# Substitutions in a minibinder against a Hahella acetyltransferase

The target was the histone acetyltransferase HPA2/related acetyltransferase from Hahella.

Target sequence: MNDASLAAQLQRIFDDEIPLTRAMALRVDQYDGQALALSAPLANNINDKATAFGGSLYSMCVLSGWGLLTLTLKSHDLKGDIVIQDSQIQFLKPLRDKRLTVRCAFAEPRQVEEFINAYQQRGKARRELVAEILAGGETAVRFTGRYVALKAD

Starting binder: SLERLVELLRERADEFAALGLDVAFLLNILGYDPFRAASASSRRATLGSLEEIYARFERAMRAEGIPEETIARFREIFEEIAAELRSDPRFQ

Folding the sequences together gives this model.
């Protein structure tokens, strides 16, 4: 399955299996095997101060890492459950952009193979991922999440 | 611009979904990445570029085995988007 078909598959997972993402109007923008970008309109994710709601920003960050690892397994024809163990988030700037965009990526290409090999050998794998949301080209949110892939039952 | 094309594709998401097409597929074929610098690849498309963009979509849909009648309906929607883009002075 190519990257474009995998991106479409992730969108269907959000729409069909994670109802909050419909309320957020969350969209998959790009997947290239190393990184995932998601976006959502500010209008669905606005707070009482006309800036982006922190809960939505956290959810976008969590889901960007969750989605990246989910597609990493699917691209290798593997099944598994991705769960987040813990995370840190920094809200560095308010966001007023009409469209909110998050990007999560493996720090290095070899980490993809390390993650897959660990999962195949031990039935589980862990990966720390960094996600960012930009405002005007500068980092507005920095997120770090530790994820675990486990065999599905 | 590429941003305007992406916006119009998103506005038509329900029409594409009715055909069994997801906007995520289309954006991925475009190589759209809002985090990458606004490079030459992100610059304003021309009429000739819109024809090249459509050809990329058509080739990708055929490679995935999408039926020709679905591709024909996609073409109709894309021509409406293209017409709207051509009428925008900032796009030309």
């Amino acid at each position: 399955m190519n990257d474009a078909s995998l991106a479409a598959q992730l969108q269907r997972i959000f729409d069909d299996e994670i109802p909050l993402t419909r309320a957020m109007a969350l969209r998959v923008d790009q997947y290239d095997g190393q990184a995932l970008a998601l976006s959502a309109p500010l209008a669905n994710n606005i707070n009482d101060k006309a800036t982006a709601f922190g809960g939505s920003l956290y959810s976008m960050c969590v889901l960007s890492g969750w989605g990246l690892l989910t597609l990493t397994l699917k691209s290798h024809d593997l099944k598994g459950d991705i769960v987040i163990q813990d995370s840190q988030i920094q809200f560095l700037k308010p966001l007023r952009d009409k469209r909110l965009t998050v990007r999560c990526a493996f720090a290095e290409p070899r980490q993809v193979e390390e993650f897959i090999n660990a999962y195949q050998q031990r039935g589980k794998a862990r990966r720390e991922l960094v996600a960012e949301i930009l405002a005007g080209g500068e980092t507005a949110v920095r997120f770090t999440g530790r994820y675990v892939a486990l065999k599905a039952d | 611009s590429l941003e305007r094309l992406v916006e119009l594709l998103r506005e038509r998401a329900d029409e594409f979904a009715a055909l069994g097409l997801d906007v995520a597929f289309l954006l991925n074929i475009l190589g759209y990445d809002p985090f990458r610098a606004a490079s030459a690849s992100s610059r304003r498309a021309t009429l000739g570029s819109l024809e090249e963009i459509y050809a990329r979509f058509e080739r990708a849909m055929r490679a995935e085995g999408i039926p020709e009648e679905t591709i024909a309906r996609f073409r109709e929607i894309f021509e409406e988007i293209a017409a709207e883009l051509r009428s925008d002075p900032r796009f030309q």

All structures and binding changes here came from computational prediction, and none was measured.

## Step 1: p.Leu27Val, p.Arg36Lys, p.Glu64Phe

Binder Leu27 rested against target Asp29, Arg36 had no steady contact, and Glu64 hydrogen-bonded to target Asn2 and Ser5. The substitutions amounted to a predicted loss for binding, and the starting design remained the parent sequence.

Val27 still reached target Asp29 and Lys36 stayed free, while Phe64 merely lay against target Asn2. Losing the two hydrogen bonds may have mattered, although binder Arg10 also lost its bond to target Ser39.

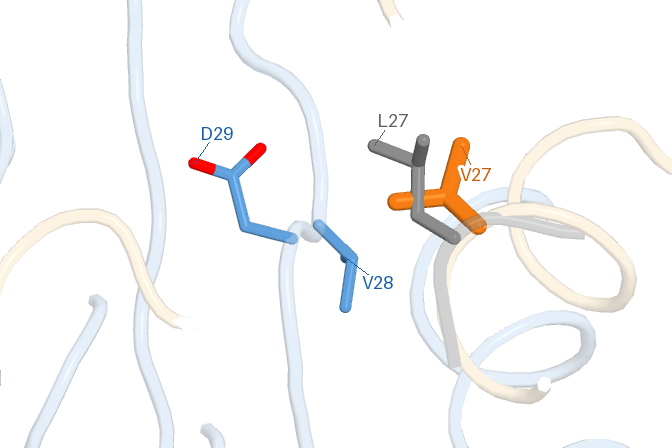
p.Leu27Val beside target Val28 and Asp29, with the old side chain gray, the new one orange and target residues blue. In every panel, a dashed line is a polar contact in that particular model; the text goes by what most predictions agree on, which may be fewer bonds.

## Step 2: p.Arg10Tyr, p.Asp22Val, p.Asn28Tyr

Binder Arg10 and Asp22 formed salt bridges with target Asp29 and Arg27, respectively. Binder Asn28 hydrogen-bonded to target Gln30 and the Tyr31 backbone. The set was expected to weaken binding greatly and was dropped.

No reliable binding mode emerged. Removing several polar anchors together was a plausible cause.

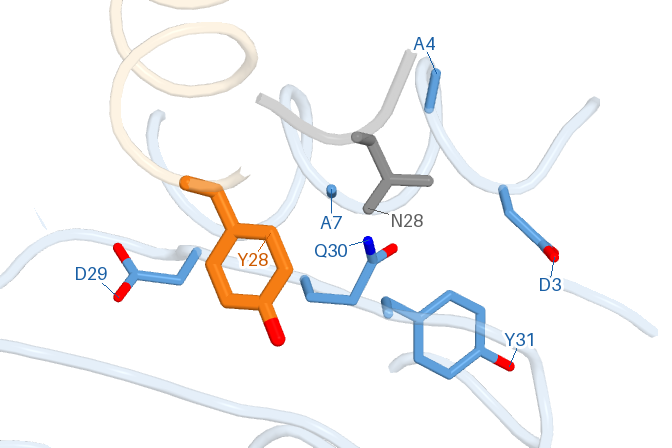
p.Asn28Tyr overlaid on the parent's pose, near target Ala4, Gln30 and Tyr31.

## Step 3: p.Gly31Leu

Gly31, in a binder loop, only grazed target Gln30. Predicted binding moved sharply downward, so glycine stayed.

The binder's placement became uncertain. Leucine may have crowded the target, or the loop may have needed backbone angles that glycine adopts more easily.

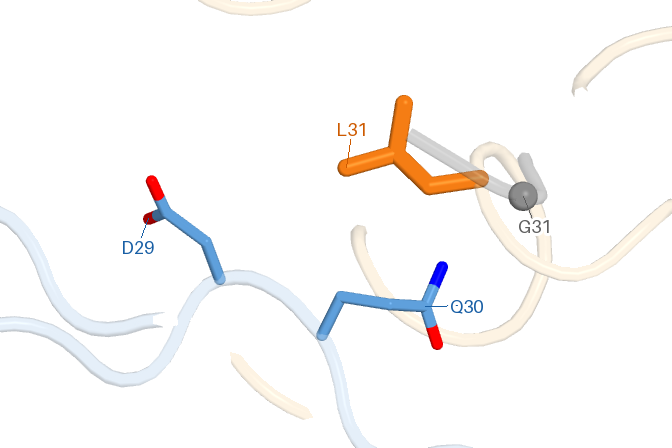
p.Gly31Leu overlaid on the parent's pose, near target Asp29 and Gln30.

## Step 4: p.Ala17Arg

Ala17, in the binder's first helix, had no steady contact with the target. Arginine was predicted to strengthen binding, and this variant became the parent sequence.

The longer side chain formed a salt bridge with target Asp15. That pairing apparently outweighed repulsion from the nearby target Arg12 and Arg27.

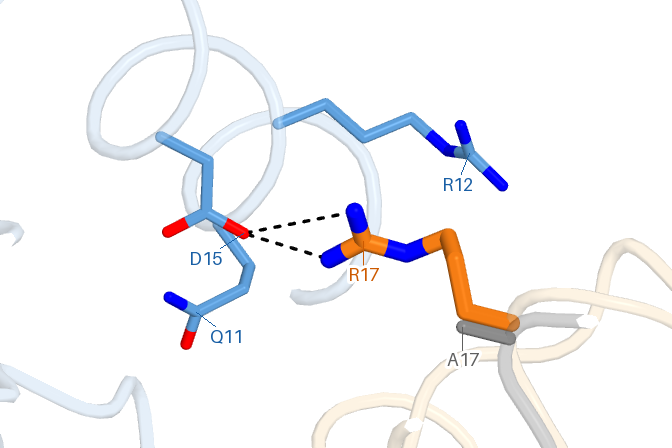
p.Ala17Arg with target Gln11, Arg12 and Asp15.

## Step 5: p.Asp22Ser, p.Ile29Arg, p.Phe35Leu

Binder Asp22 now paired with target Arg12, and Ile29 touched target Ala4. Binder Phe35 lay across target strand residues Thr101, Val102, Arg103 and Leu134. Computationally, the variant bound far less favorably than the parent sequence and was discarded.

It had no dependable docked position. The lost salt bridge, a charge beside target Ala4 or the missing ring could each have contributed.

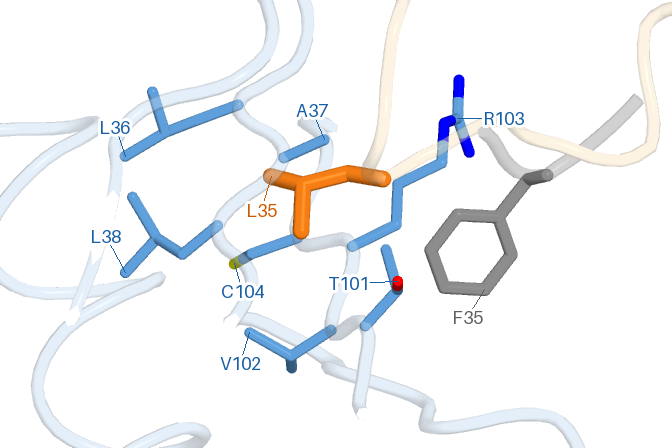
p.Phe35Leu overlaid on the parent's pose, near target Thr101, Val102 and Arg103.

## Step 6: p.Leu27Phe, p.Asn28Gly, p.Phe35Met

Binder Leu27 contacted target Asp29, Asn28 bonded to target Gln30 and Tyr31, and Phe35 covered the strand patch around target Val102. The combination was a large predicted loss and was not kept.

The complex could not be modelled with confidence. Glycine lacks asparagine's hydrogen-bonding amide and tends to destabilize helices, but its share of the loss was not isolated.

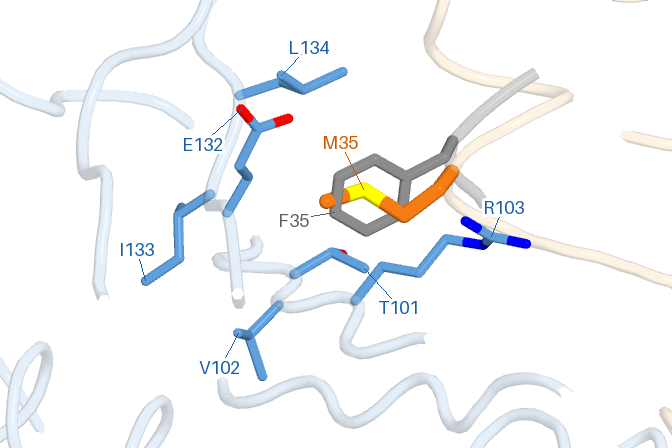
p.Phe35Met with target Thr101, Val102, Arg103 and Leu134.

## Step 7: p.Arg17Met, p.Phe25Ala, p.Gly31Pro

Binder Arg17 paired with target Asp15, Phe25 sat against target Ala4, and Gly31 brushed target Gln30. As modelled, these substitutions were a severe setback for binding, leaving the parent sequence unchanged.

No convincing arrangement was found. The variant had given up a charge pair, an aromatic ring and loop flexibility, any of which might have been responsible.

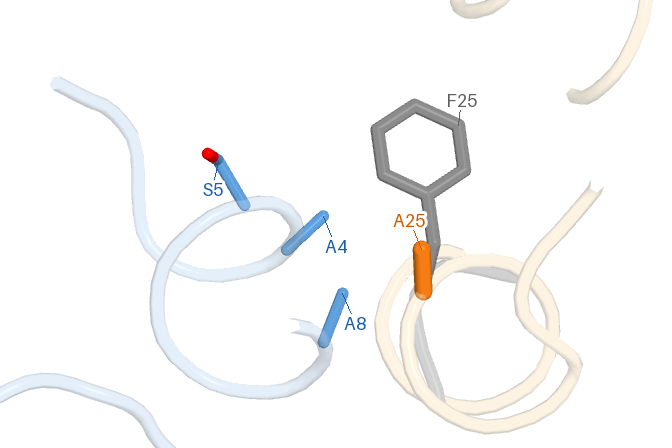
p.Phe25Ala with target Ala4, Ser5 and Ala8.

## Step 8: p.Asn28Asp

Asn28, in the binder's second helix, touched target Ala4 and hydrogen-bonded to Gln30 and the Tyr31 backbone. Aspartate was expected to weaken binding greatly and was rejected.

The binder lacked a well-defined position. Aspartate has nearly the same shape but cannot donate side-chain hydrogen bonds, and its charge may have been unwelcome near target Asp3 and Asp29.

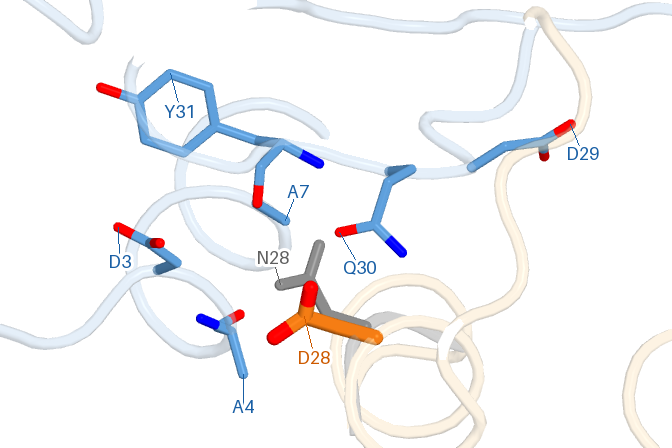
p.Asn28Asp overlaid on the parent's pose, near target Asp3, Asp29, Gln30 and Tyr31.

## Step 9: p.Phe25Leu

Binder Phe25 rested on Ala4 in the target's N-terminal helix. The predicted direction for binding was steeply downward, so phenylalanine stayed.

Leu25 still touched target Ala4, but binder Ile29 lost that contact, while binder Asn28 gained packing against target Gln30. These small shifts did not explain so large a drop. The ring may have helped seat the second helix.

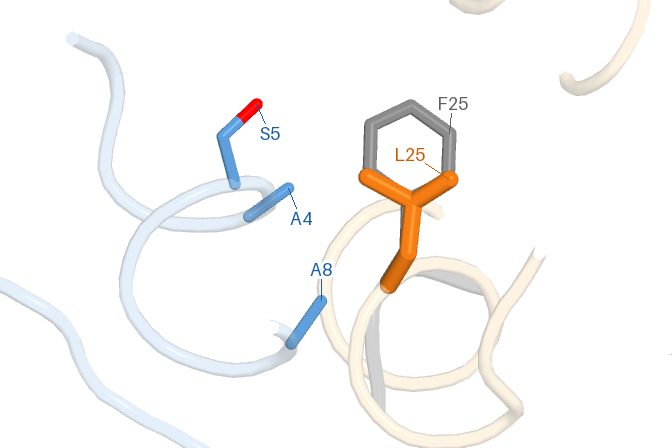
p.Phe25Leu with target Ala4, Ser5 and Ala8.

## Step 10: p.Phe35Arg

From its loop, binder Phe35 contacted target Thr101, Val102, Arg103 and Leu134. Arginine was predicted to make binding much weaker and was not carried forward.

No trustworthy complex resulted. A flexible, charged side chain probably replaced the ring's nonpolar packing poorly, and target Arg103 may have repelled it.

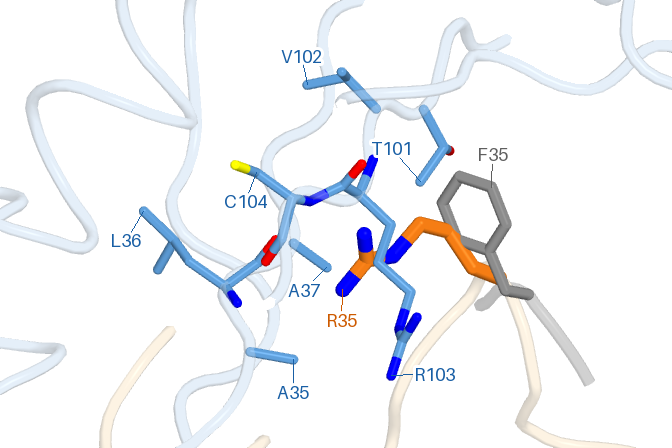
p.Phe35Arg overlaid on the parent's pose, near target Thr101, Val102 and Arg103.

## Step 11: p.Ile29Val, p.Ala60Glu, p.Glu64Gln

Binder Ile29 touched target Ala4, Ala60 had no steady partner, and Glu64 hydrogen-bonded to target Asn2 and Ser5. Computationally, the variant bound more favorably than the parent sequence and replaced it.

Val29 only skimmed target Ala4. In the binder's third helix, Glu60 added a hydrogen bond to target Asn2, while Gln64 lay against Asn2 and kept the bond to Ser5. This polar network may have suited the target's N-terminus better, though no substitution was tested alone.

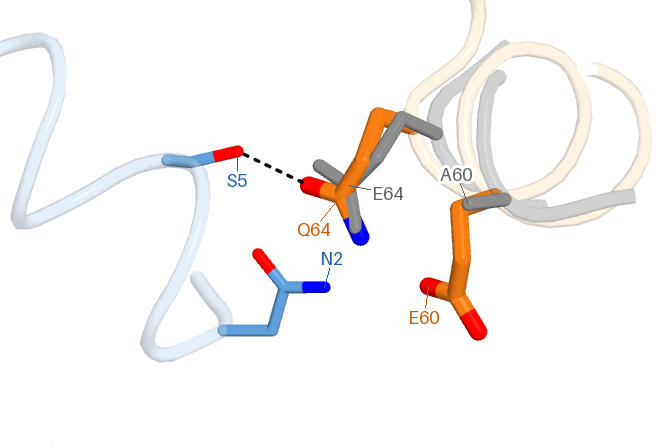
p.Glu64Gln and p.Ala60Glu with target Asn2 and Ser5.

## Step 12: p.Asn28Phe, p.Tyr32Asp, p.Gln64Asp

Binder Asn28 bonded to target Gln30 and Tyr31. Binder Tyr32 leaned on target Asp29 and bonded to Gln30 through its backbone, while binder Gln64 engaged target Asn2 and Ser5. The trio was a major predicted loss and was set aside.

Its docking was unresolved. Likely contributors were the missing amide at binder position 28 and a new negative charge facing target Asp29.

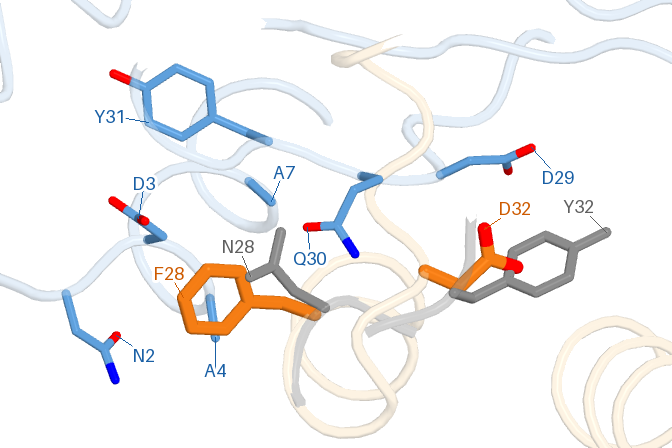
p.Asn28Phe and p.Tyr32Asp overlaid on the parent's pose, near target Asp29, Gln30 and Tyr31.

## Step 13: p.Leu19Val, p.Leu21Ile, p.Leu85Ala

Binder Leu19 and Leu85 had no steady target contacts, and Leu21 just reached target Arg12. In the prediction, the substitutions were a gain for binding, and all three entered the parent sequence.

None of the new residues touched the target consistently. However, binder Asp22 regained its salt bridge with target Arg12 and moved away from Gln11 and the like-charged Asp15. The benefit was probably indirect, perhaps from altered packing within the binder.

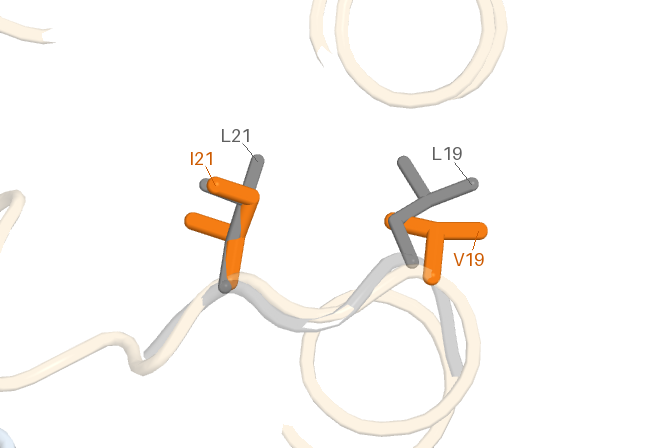
p.Leu21Ile and p.Leu19Val, with no target residue close enough to be drawn.

## Step 14: p.Tyr32Gly, p.Pro34Gly, p.Phe35Tyr

In one binder loop, Tyr32 contacted target Asp29 and Gln30, Pro34 touched target Thr101, and Phe35 spanned the patch from target Thr101 to Leu134. The changes were expected to impair binding heavily and were dropped.

No clear binding mode remained. Two glycines probably removed packing and loosened the loop, obscuring any effect of the tyrosine.

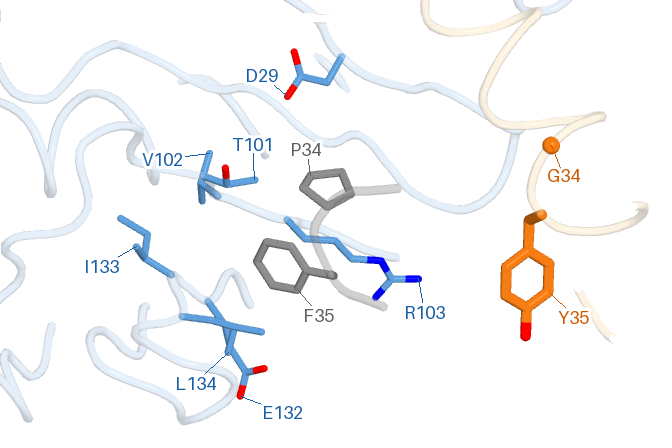
p.Phe35Tyr and p.Pro34Gly overlaid on the parent's pose, near target Thr101, Arg103 and Leu134.

## Step 15: p.Arg10Asn

Binder Arg10 formed a salt bridge with target Asp29, hydrogen-bonded to Ser39 and lay against the like-charged Arg99. Predicted binding went down, so arginine stayed.

Asn10 only grazed target Arg27 and Arg99. It was apparently too short to keep the hydrogen bond, and had no charge for the salt bridge.

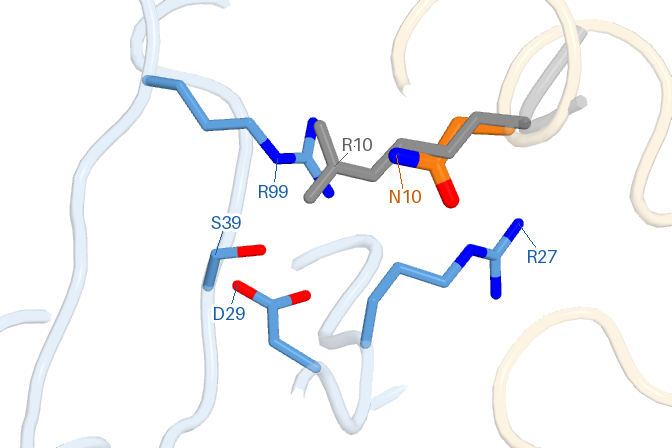
p.Arg10Asn with target Arg27, Asp29, Ser39 and Arg99.

## Step 16: p.Asp22Gln, p.Phe25Glu, p.Phe35Tyr

Binder Asp22 touched target Ala8 and paired with Arg12, Phe25 covered target Ala4 and Ser5, and Phe35 occupied the strand patch. The set was predicted to weaken binding substantially and was rejected.

The binder could not be placed reliably. Losing the salt bridge and the ring at position 25 may have sufficed, so the effect of binder Tyr35 remained unknown.

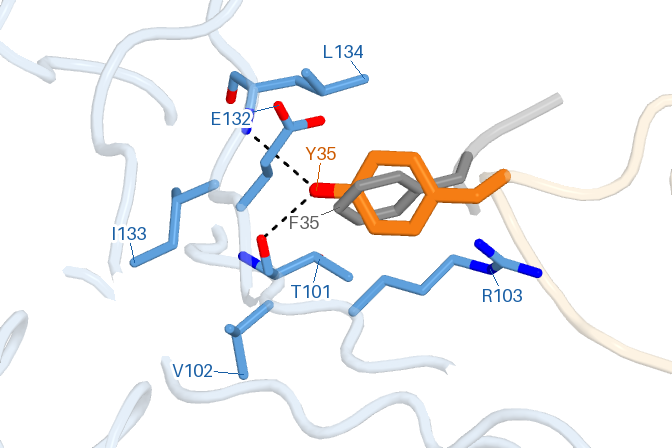
p.Phe35Tyr with target Thr101, Arg103, Glu132 and Leu134.

## Step 17: p.Phe25Asp

Binder Phe25 lay over target Ala4 and Ser5. Computationally, the aspartate variant bound far less favorably than the parent sequence and was discarded.

It yielded no credible complex. Since leucine had also fared badly, the position probably needed the ring's size and shape as well as its nonpolar character.

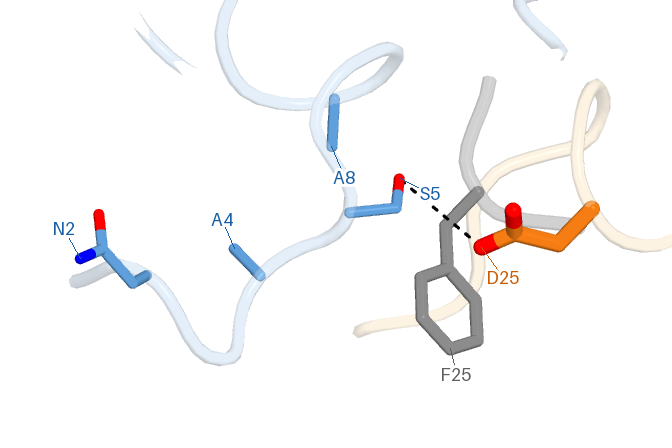
p.Phe25Asp with target Asn2, Ala4, Ser5 and Ala8.

## The resulting design

The best design came from step 13 and carried p.Ala17Arg, p.Leu19Val, p.Leu21Ile, p.Ile29Val, p.Ala60Glu, p.Glu64Gln and p.Leu85Ala. Its interface was modelled with confidence, and its predicted binding was far better than the starting design's.

Final binder: SLERLVELLRERADEFRAVGIDVAFLLNVLGYDPFRAASASSRRATLGSLEEIYARFEREMRAQGIPEETIARFREIFEEIAAEARSDPRFQ

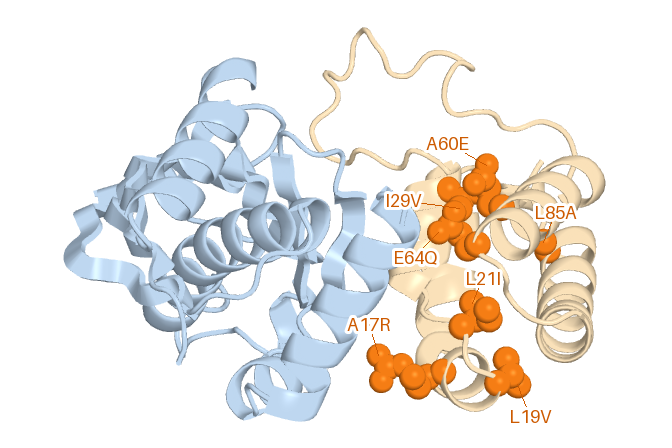
The final complex, with the target pale blue, the binder pale orange and side chains differing from the start as orange spheres.

## What the predictions favored

The predictions favored phenylalanine at binder positions 25 and 35, against the target's N-terminal helix and strand patch, respectively. They also favored a small neutral amide, Asn28, bonding to target Gln30 and Tyr31, and a flexible Gly31 in the following loop.

Around these, the preferred design paired opposite charges: binder Arg10 with target Asp29, Arg17 with target Asp15, and Asp22 with target Arg12. Polar Gln64 met target Asn2 and Ser5, while binder Leu27, Tyr32 and Pro34 added packing. Positions 22, 27, 32, 34 and 64 were only changed in combinations, so their requirements were less certain.

The predictions argued against shortening binder Arg10, adding bulk at 31, putting charge at 25, 28 or 35, and assuming that a similar residue could stand in for Phe25 or Asn28.